A binder for this site on a DUF4440 domain-containing protein from Alphaproteobacteria has to cover exposed tyrosines and aliphatic side chains, mostly on strands and loops, while accommodating the arginines, lysines and aspartates among them. The starting design is a helical, 80-residue minibinder.

Target: MRWLSLLTTATVLAAMPAAAQIREADVRAFVARQEAAWNASQLDRYFASFTADATFTDQAYVGDKPPVPYGASTLDQARANARKAFAGTPTPREAGRVLRVEMAPDGRSGRVVSVVGSTVWDQGRARRLCATRVQALIETNAGLRAVSRTDTYVKCRRG

Starting binder: DEDEDDDDDEERREDFEELKKYINEENLESLNAAFDSGNYEAVIDILLAALRKISGRDWPKYQPLRLAFILFLNDFGRED

A model of the two together, with the target as the first chain:
């Protein structure tokens, strides 16, 4: 009698490859850790969230047409650019909001779409920058990593 | 809305003038004409062509231009 109940329980437990699947909550936590690292000036931690071959792309809209890429960086170039921005004071800040998470059917890759507001110093003035950010994500043995970050710079909303 | 519109226009013009410092002279007449007529879509189109022409060679060398362009997009670009 008890042996049959244990076998039934064991069968249910054996149906879980859950460790291989990305969950939306994990993606939201990943983005939150990126933002925390950036805002704490922890650039090594920030860039460790990307794969070594990750790409960083800037885009712009022209009217209602699909956005057009105009610049791309390697991880090393993006890190060098960030170090320049963080060399002065105050240091850059970002505040983002995840709009959606899109998961591949196999749960091993996905995309996250965010809106990101940032503040930078330019010629002694604080300037606000606004972007829609898309990151393509993969699961690795060391956890979630971004393989790309694409920023489409837009006008900041009033108010 | 008159005084705030004038201040916004002045700041936006200042951002355009800063951006122009990084653009080669061969496009400046067309840029100015488009800007002065309020055709900001045309301004962005010209700027994107210029930026893509140089972005694959020395993109990190052009970081001040990148920031100036992003600030221009904040003034004249599309809302999210």
């Amino acid at each position: 009698m008890r042996w049959l109940s244990l076998l039934t329980t064991a069968t249910v437990l054996a149906a879980m490859p859950a460790a291989a699947q990305i969950r939306e909550a994990d993606v939201r936590a990943f983005v939150a850790r990126q933002e925390a690292a950036w805002n704490a000036s922890q650039l090594d931690r920030y860039f460790a969230s990307f794969t070594a071959d990750a790409t960083f792309t800037d885009q712009a809209y022209v009217g209602d047409k699909p956005p057009v890429p105009y610049g791309a960086s390697t991880l090393d170039q993006a890190r060098a650019n960030a170090r320049k921005a963080f060399a002065g004071t105050p240091t850059p800040r970002e505040a983002g909001r995840v709009l959606r998470v899109e998961m591949a059917p196999d749960g091993r890759s996905g995309r996250v779409v965010s809106v990101v507001g940032s503040t930078v110093w330019d010629q002694g003035r604080a300037r606000r920058l606004c972007a829609t950010r898309v990151q393509a994500l993969i699961e690795t043995n060391a956890g979630l990593r971004a393989v790309s970050r694409t920023d489409t710079y837009v006008k900041c909303r009033r108010g | 809305d008159e005084d705030e519109d004038d201040d916004d226009d002045e700041e936006r013009r200042e951002d355009f003038e800063e951006l122009k410092k990084y653009i080669n002279e061969e496009n400046l007449e067309s840029l100015n004409a488009a800007f002065d007529s309020g055709n900001y879509e045309a301004v962005i189109d010209i700027l994107l062509a210029a930026l893509r022409k140089i972005s694959g060679r020395d993109w990190p060398k052009y970081q001040p231009l990148r920031l100036a362009f992003i600030l221009f997009l904040n003034d004249f670009g599309r809302e999210d």

All structures and binding changes here are a model's predictions, not experimental observations.

## Variant 1: P60E/R78F

Binder P60 grazes target N81 and K84. R78, in the binder's tail, touches target Y61, G63 and K155 and pairs with D64. In this variant, the predicted interaction is strengthened, and it becomes the current lead. F78 gives up the salt bridge but lies against target Y61 and V154, while E60 only brushes K84. Added nonpolar contact is the likely gain, though neither mutation is tested alone.

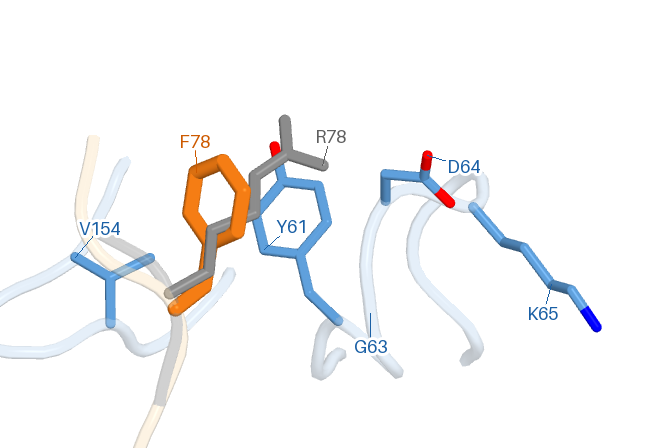
R78F beside target Y61, D64 and V154, with the old side chain gray, the new one orange and target residues blue. Here and below, any dashes link polar atoms that lie close in one sampled model; the discussion ignores those that don't recur across predictions.

## Variant 2: F69Y/N74D

Binder F69 rests on target A60 and Y70, and N74 hydrogen-bonds to the target backbone at R128 and C156. These mutations compromise predicted affinity. The pose shifts, Y69 loses target A60, and D74 trades its hydrogen bonds for contact with K155. Aspartate lacks asparagine's side-chain donor, and the added hydroxyl may suit a nonpolar patch poorly.

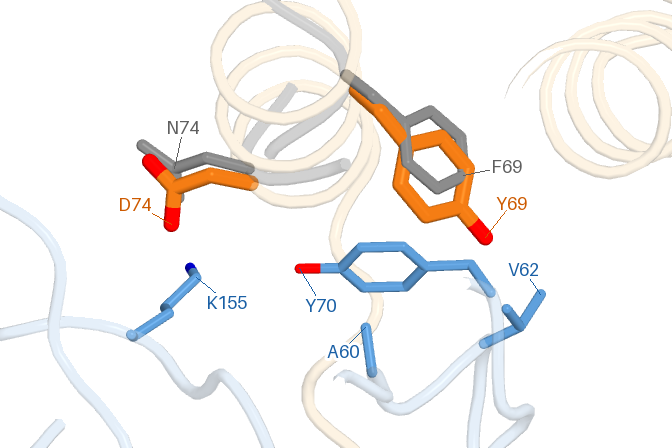
N74D and F69Y near target A60, Y70 and K155, with the old binder laid onto the new pose.

## Variant 3: E11V/R66W

Binder E11 skims target R125, whereas R66 pairs with target D58 and hydrogen-bonds to Y153. Relative to the current lead, the variant is predicted to bind far more poorly. V11 makes no steady contact. W66 touches target D58, Q59 and Y70, but the pose moves and binder L48 and L51 leave Y70. Replacing a well-paired charge with a bulky ring is the likelier cause.

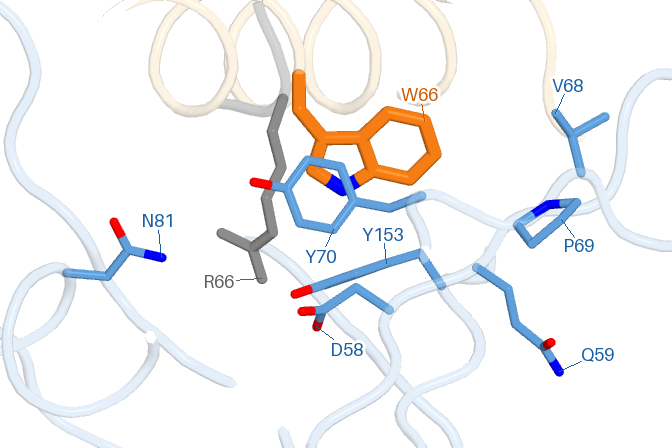
R66W among target D58, Q59, Y70 and Y153.

## Variant 4: Q63T/L71E

Binder Q63 hydrogen-bonds to target N81, and L71 lies against target R127 and L129. Here the modelled interaction is greatly weakened. T63 falls short of the target. E71 pairs with target R127 but abandons L129, and binder D15 loses its own bridge to R127. The new ion pair probably just replaces an old one, at the cost of hydrophobic contact.

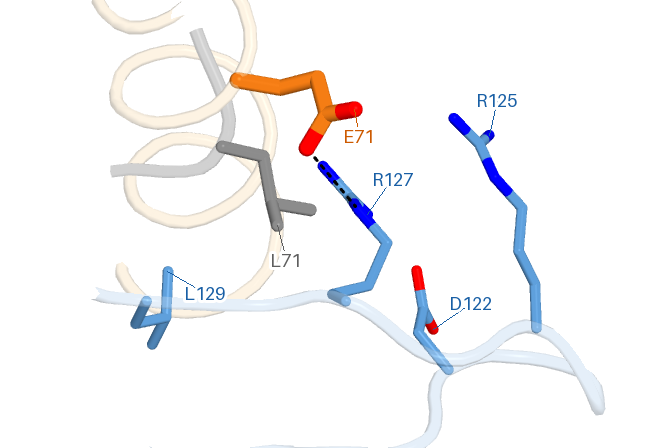
L71E beside target R127 and L129.

## Variant 5: D8E/N74S

Binder D8 has no steady partner, and N74 holds the target backbone at R128 and C156. The mutations boost predicted affinity, and both join P60E/R78F in the current lead. The longer E8 reaches target R158. S74 forms a main-chain hydrogen bond with target C156, and binder L73 gains one with K155. Serine may let the backbones approach, although the new salt bridge could equally explain the gain.

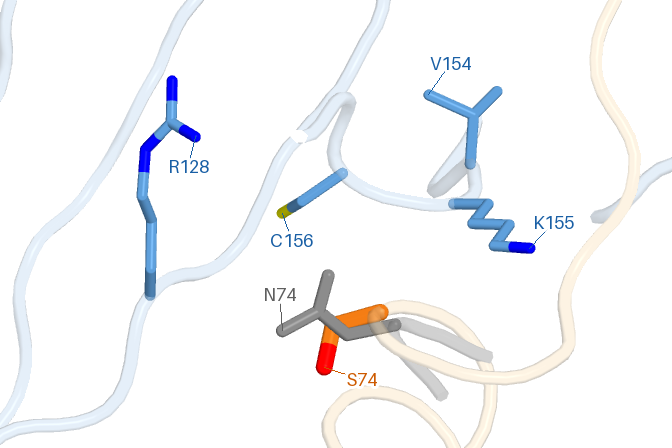
N74S near target R128, K155 and C156.

## Variant 6: S55Q/D80Q

Binder S55 hovers by target Y70, G71 and A72, and D80 touches target Y61. The variant is a predicted equivalent of the current lead, which stays. Q55 hydrogen-bonds to the target backbone at A72 and Q80 keeps Y61, but binder Y62 and Q63 lose contacts, perhaps cancelling any benefit.

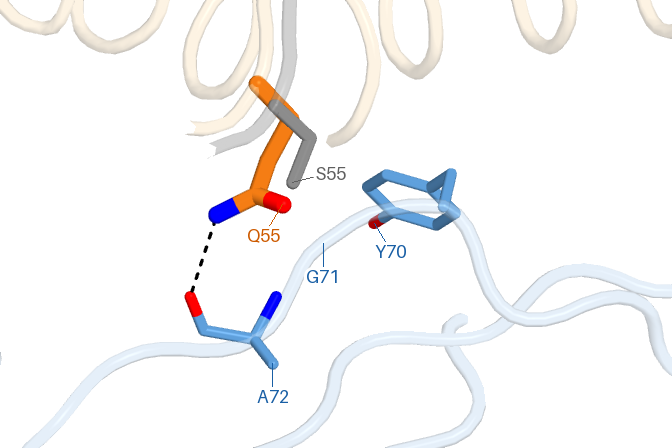
S55Q alongside target Y70, G71 and A72.

## Variant 7: L48F/S55V

Binder L48 sits on target V68 and Y70, with S55 marginally involved nearby. In this variant, the computed interaction is much weaker. V55 remains peripheral. F48 extends to target A60 and V62, while binder F69 loses A60 and R52 loses Y70. The ring seems to crowd out its neighbours.

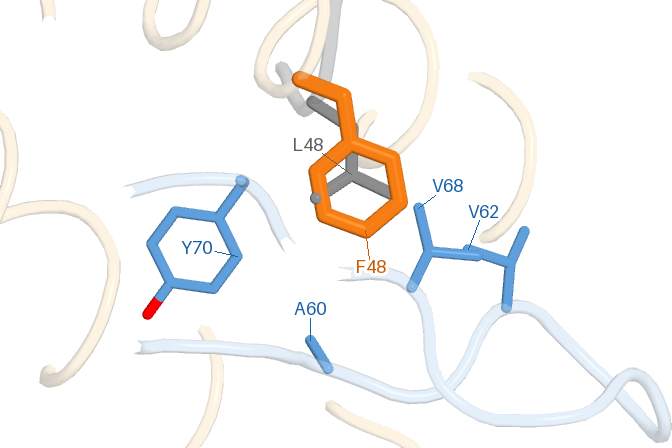
L48F against target A60, V62, V68 and Y70.

## Variant 8: D15Y/E79Q

Binder D15 and E79 form salt bridges with target R127 and R157, respectively, and E79 also touches V154. The mutations severely compromise predicted affinity. Y15 still hydrogen-bonds to target R127 and Q79 still touches V154, but both ion pairs are gone. Neutral contacts appear to be poor substitutes on this basic surface.

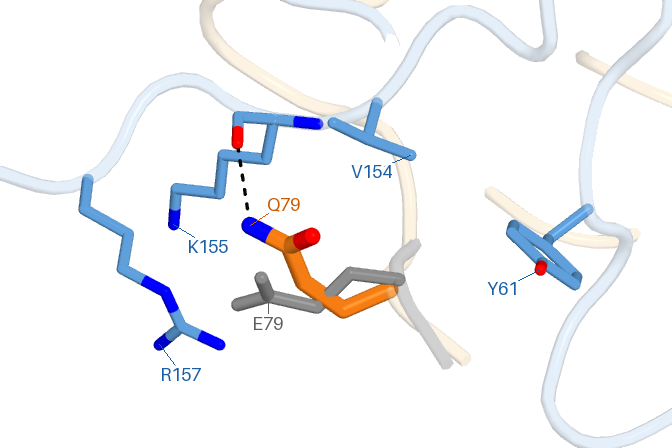
E79Q near target V154 and R157.

## Variant 9: D5N/I70N

Binder D5 makes no steady contact, and I70 lies against target L129 and Y153. These changes leave the design about equal in predicted binding, and are not kept. N5 stays free. N70 loses target L129 but retains Y153 and hydrogen-bonds to target Y70, which may compensate.

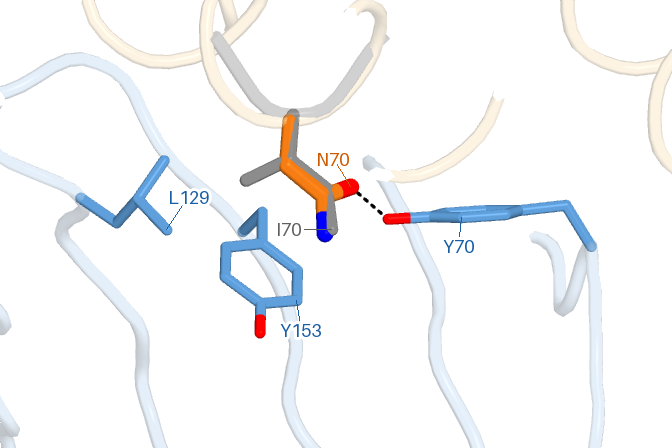
I70N among target Y70, L129 and Y153.

## Variant 10: E11D/E79D

Binder E11 lies at the fringe of target R125, while E79 touches target V154 and pairs with R157. The predicted interaction is preserved, and the current lead stands. Both aspartates reproduce the old contacts, suggesting that side-chain length matters little here when the charge remains.

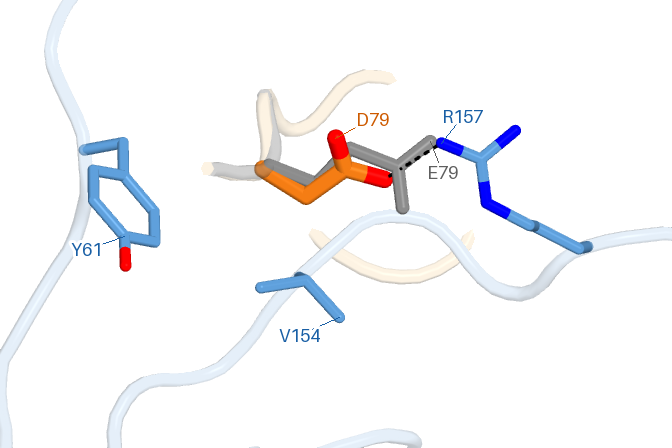
E79D beside target V154 and R157.

## Variant 11: L48G/F78L

Binder L48 covers target V68 and Y70, and F78 meets target Y61 and G63. The mutations sharply reduce expected affinity. G48 scarcely reaches target Y70. L78 keeps target Y61, but binder E79 and D80 lose their contacts with target V154 and Y61. Both changes remove nonpolar surface, and glycine may also destabilize the third helix.

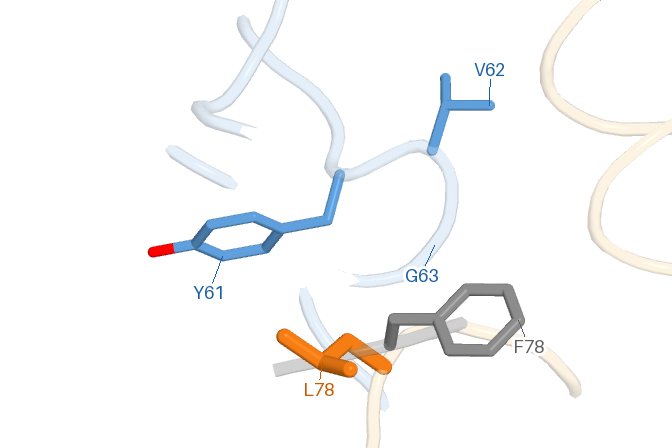
F78L near target Y61, V62 and G63.

## Variant 12: E41S/S74M

Binder E41 leans on target V62 and G63, and S74 bonds through its backbone to target C156. Relative to the current lead, this is a poorer predicted binder. S41 loses touch, M74 lies against target Y153 and V154, and the pose shifts. Methionine may be too large for the close backbone approach, though the loss at 41 could contribute.

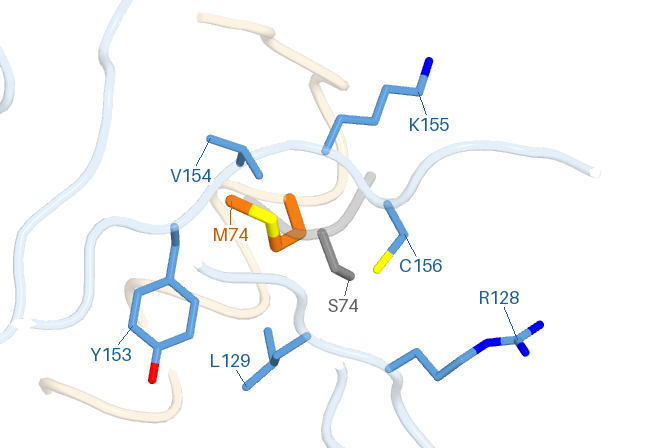
S74M near target Y153, V154 and C156.

## Variant 13: L51G/L71F

Binder L51 contacts target Y70, and L71 contacts target R127 and L129. The modelled interaction is greatly weakened. F71 adds target V120 and D122, but G51 touches nothing steadily and binder E41 leaves target V62 and G63. Uncovering target Y70 and loosening the helix plausibly outweigh the ring's extra reach.

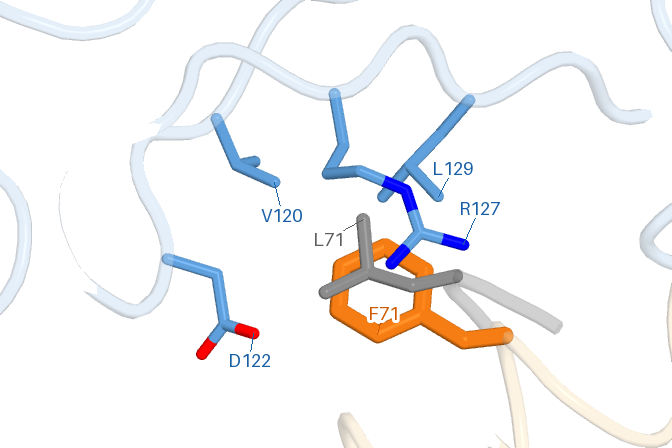
L71F among target V120, D122, R127 and L129.

## Variant 14: L51W/I70Y

Binder L51 rests against target Y70, and binder I70 against target L129 and Y153. These mutations badly compromise predicted affinity. The variant has no reliable placement on the target, so its contacts cannot be read. Crowding by two large rings is only a guess.

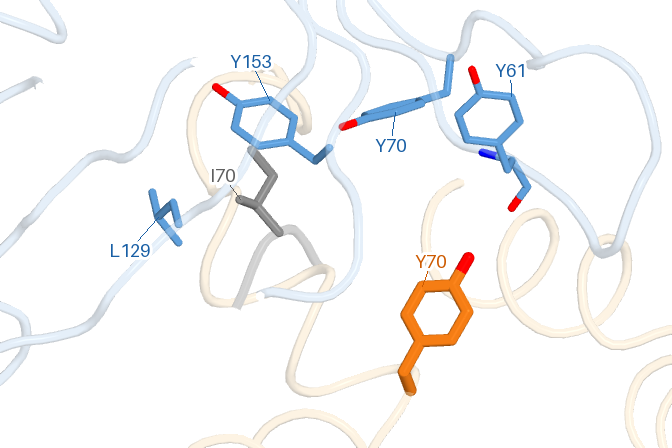
I70Y near target Y70, L129 and Y153, with the variant laid onto the earlier design's pose.

## Variant 15: L51F/D80W

Binder L51 and D80 touch target Y70 and Y61, respectively. The variant is predicted to be a far poorer binder than the current lead. F51 keeps target Y70, but binder R52 loses it. W80 moves to target V115, V116, C130 and V154, and binder L73 loses its backbone bond to target K155. Either ring may be displacing useful contacts.

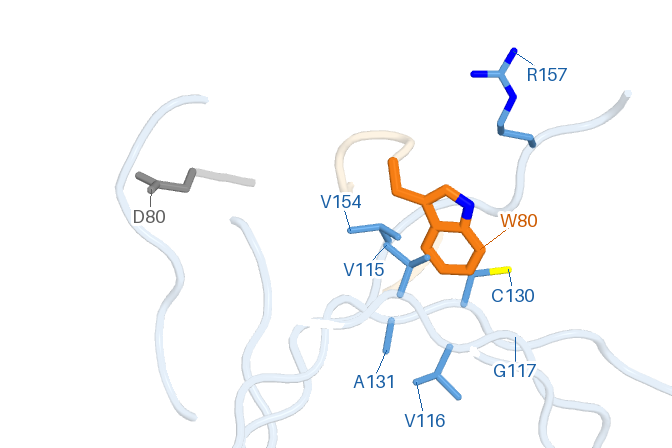
D80W near target V115, V116, C130 and V154, with the old binder laid onto the new pose.

## Variant 16: E11D/D80Q

Binder E11 is in glancing contact with target R125, and D80 lies against target Y61. The predicted interaction is preserved, leaving the current lead in place. D11 stays marginal, and Q80 adds a hydrogen bond to target Y61 without evident benefit. Both positions seem tolerant of modest polar changes.

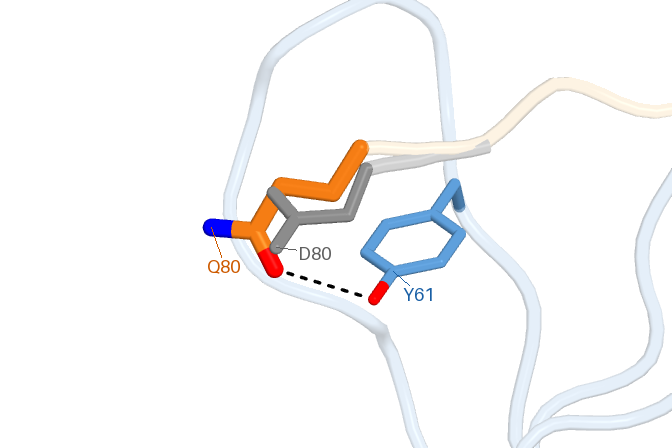
D80Q beside target Y61.

## What this target wants

The best design overall is variant 5, carrying D8E/P60E/N74S/R78F, with a confidently modelled interface and better predicted binding than the start.

Final binder: DEDEDDDEDEERREDFEELKKYINEENLESLNAAFDSGNYEAVIDILLAALRKISGRDWEKYQPLRLAFILFLSDFGFED

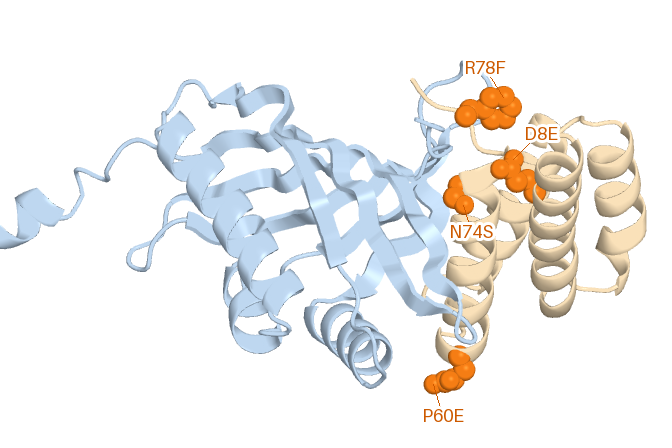
The final complex, with the target pale blue, the binder pale orange and side chains that differ from the start as orange spheres.

Because mutations come in pairs, single-position preferences are inferences. The predictions favor a snug hydrophobic cluster of binder L48, L51 and F69 around target Y70, with L71 against target L129 and F78 against target Y61. They favor a small residue at binder position 74, where the backbone meets target C156, and they favor keeping the hydrogen bond from binder Q63 to target N81.

Around these contacts, the preferred charges are complementary: binder R66 for target D58, and acids at binder positions 8, 15 and 79 for target R158, R127 and R157. Binder positions 11, 55, 70 and 80 accept the modest polar substitutions tried.

The predictions argue against glycine or aromatic rings at binder positions 48 and 51, a charge at 71, and neutralizing established salt bridges. A larger side chain that touches more of this target often comes with lost contacts elsewhere.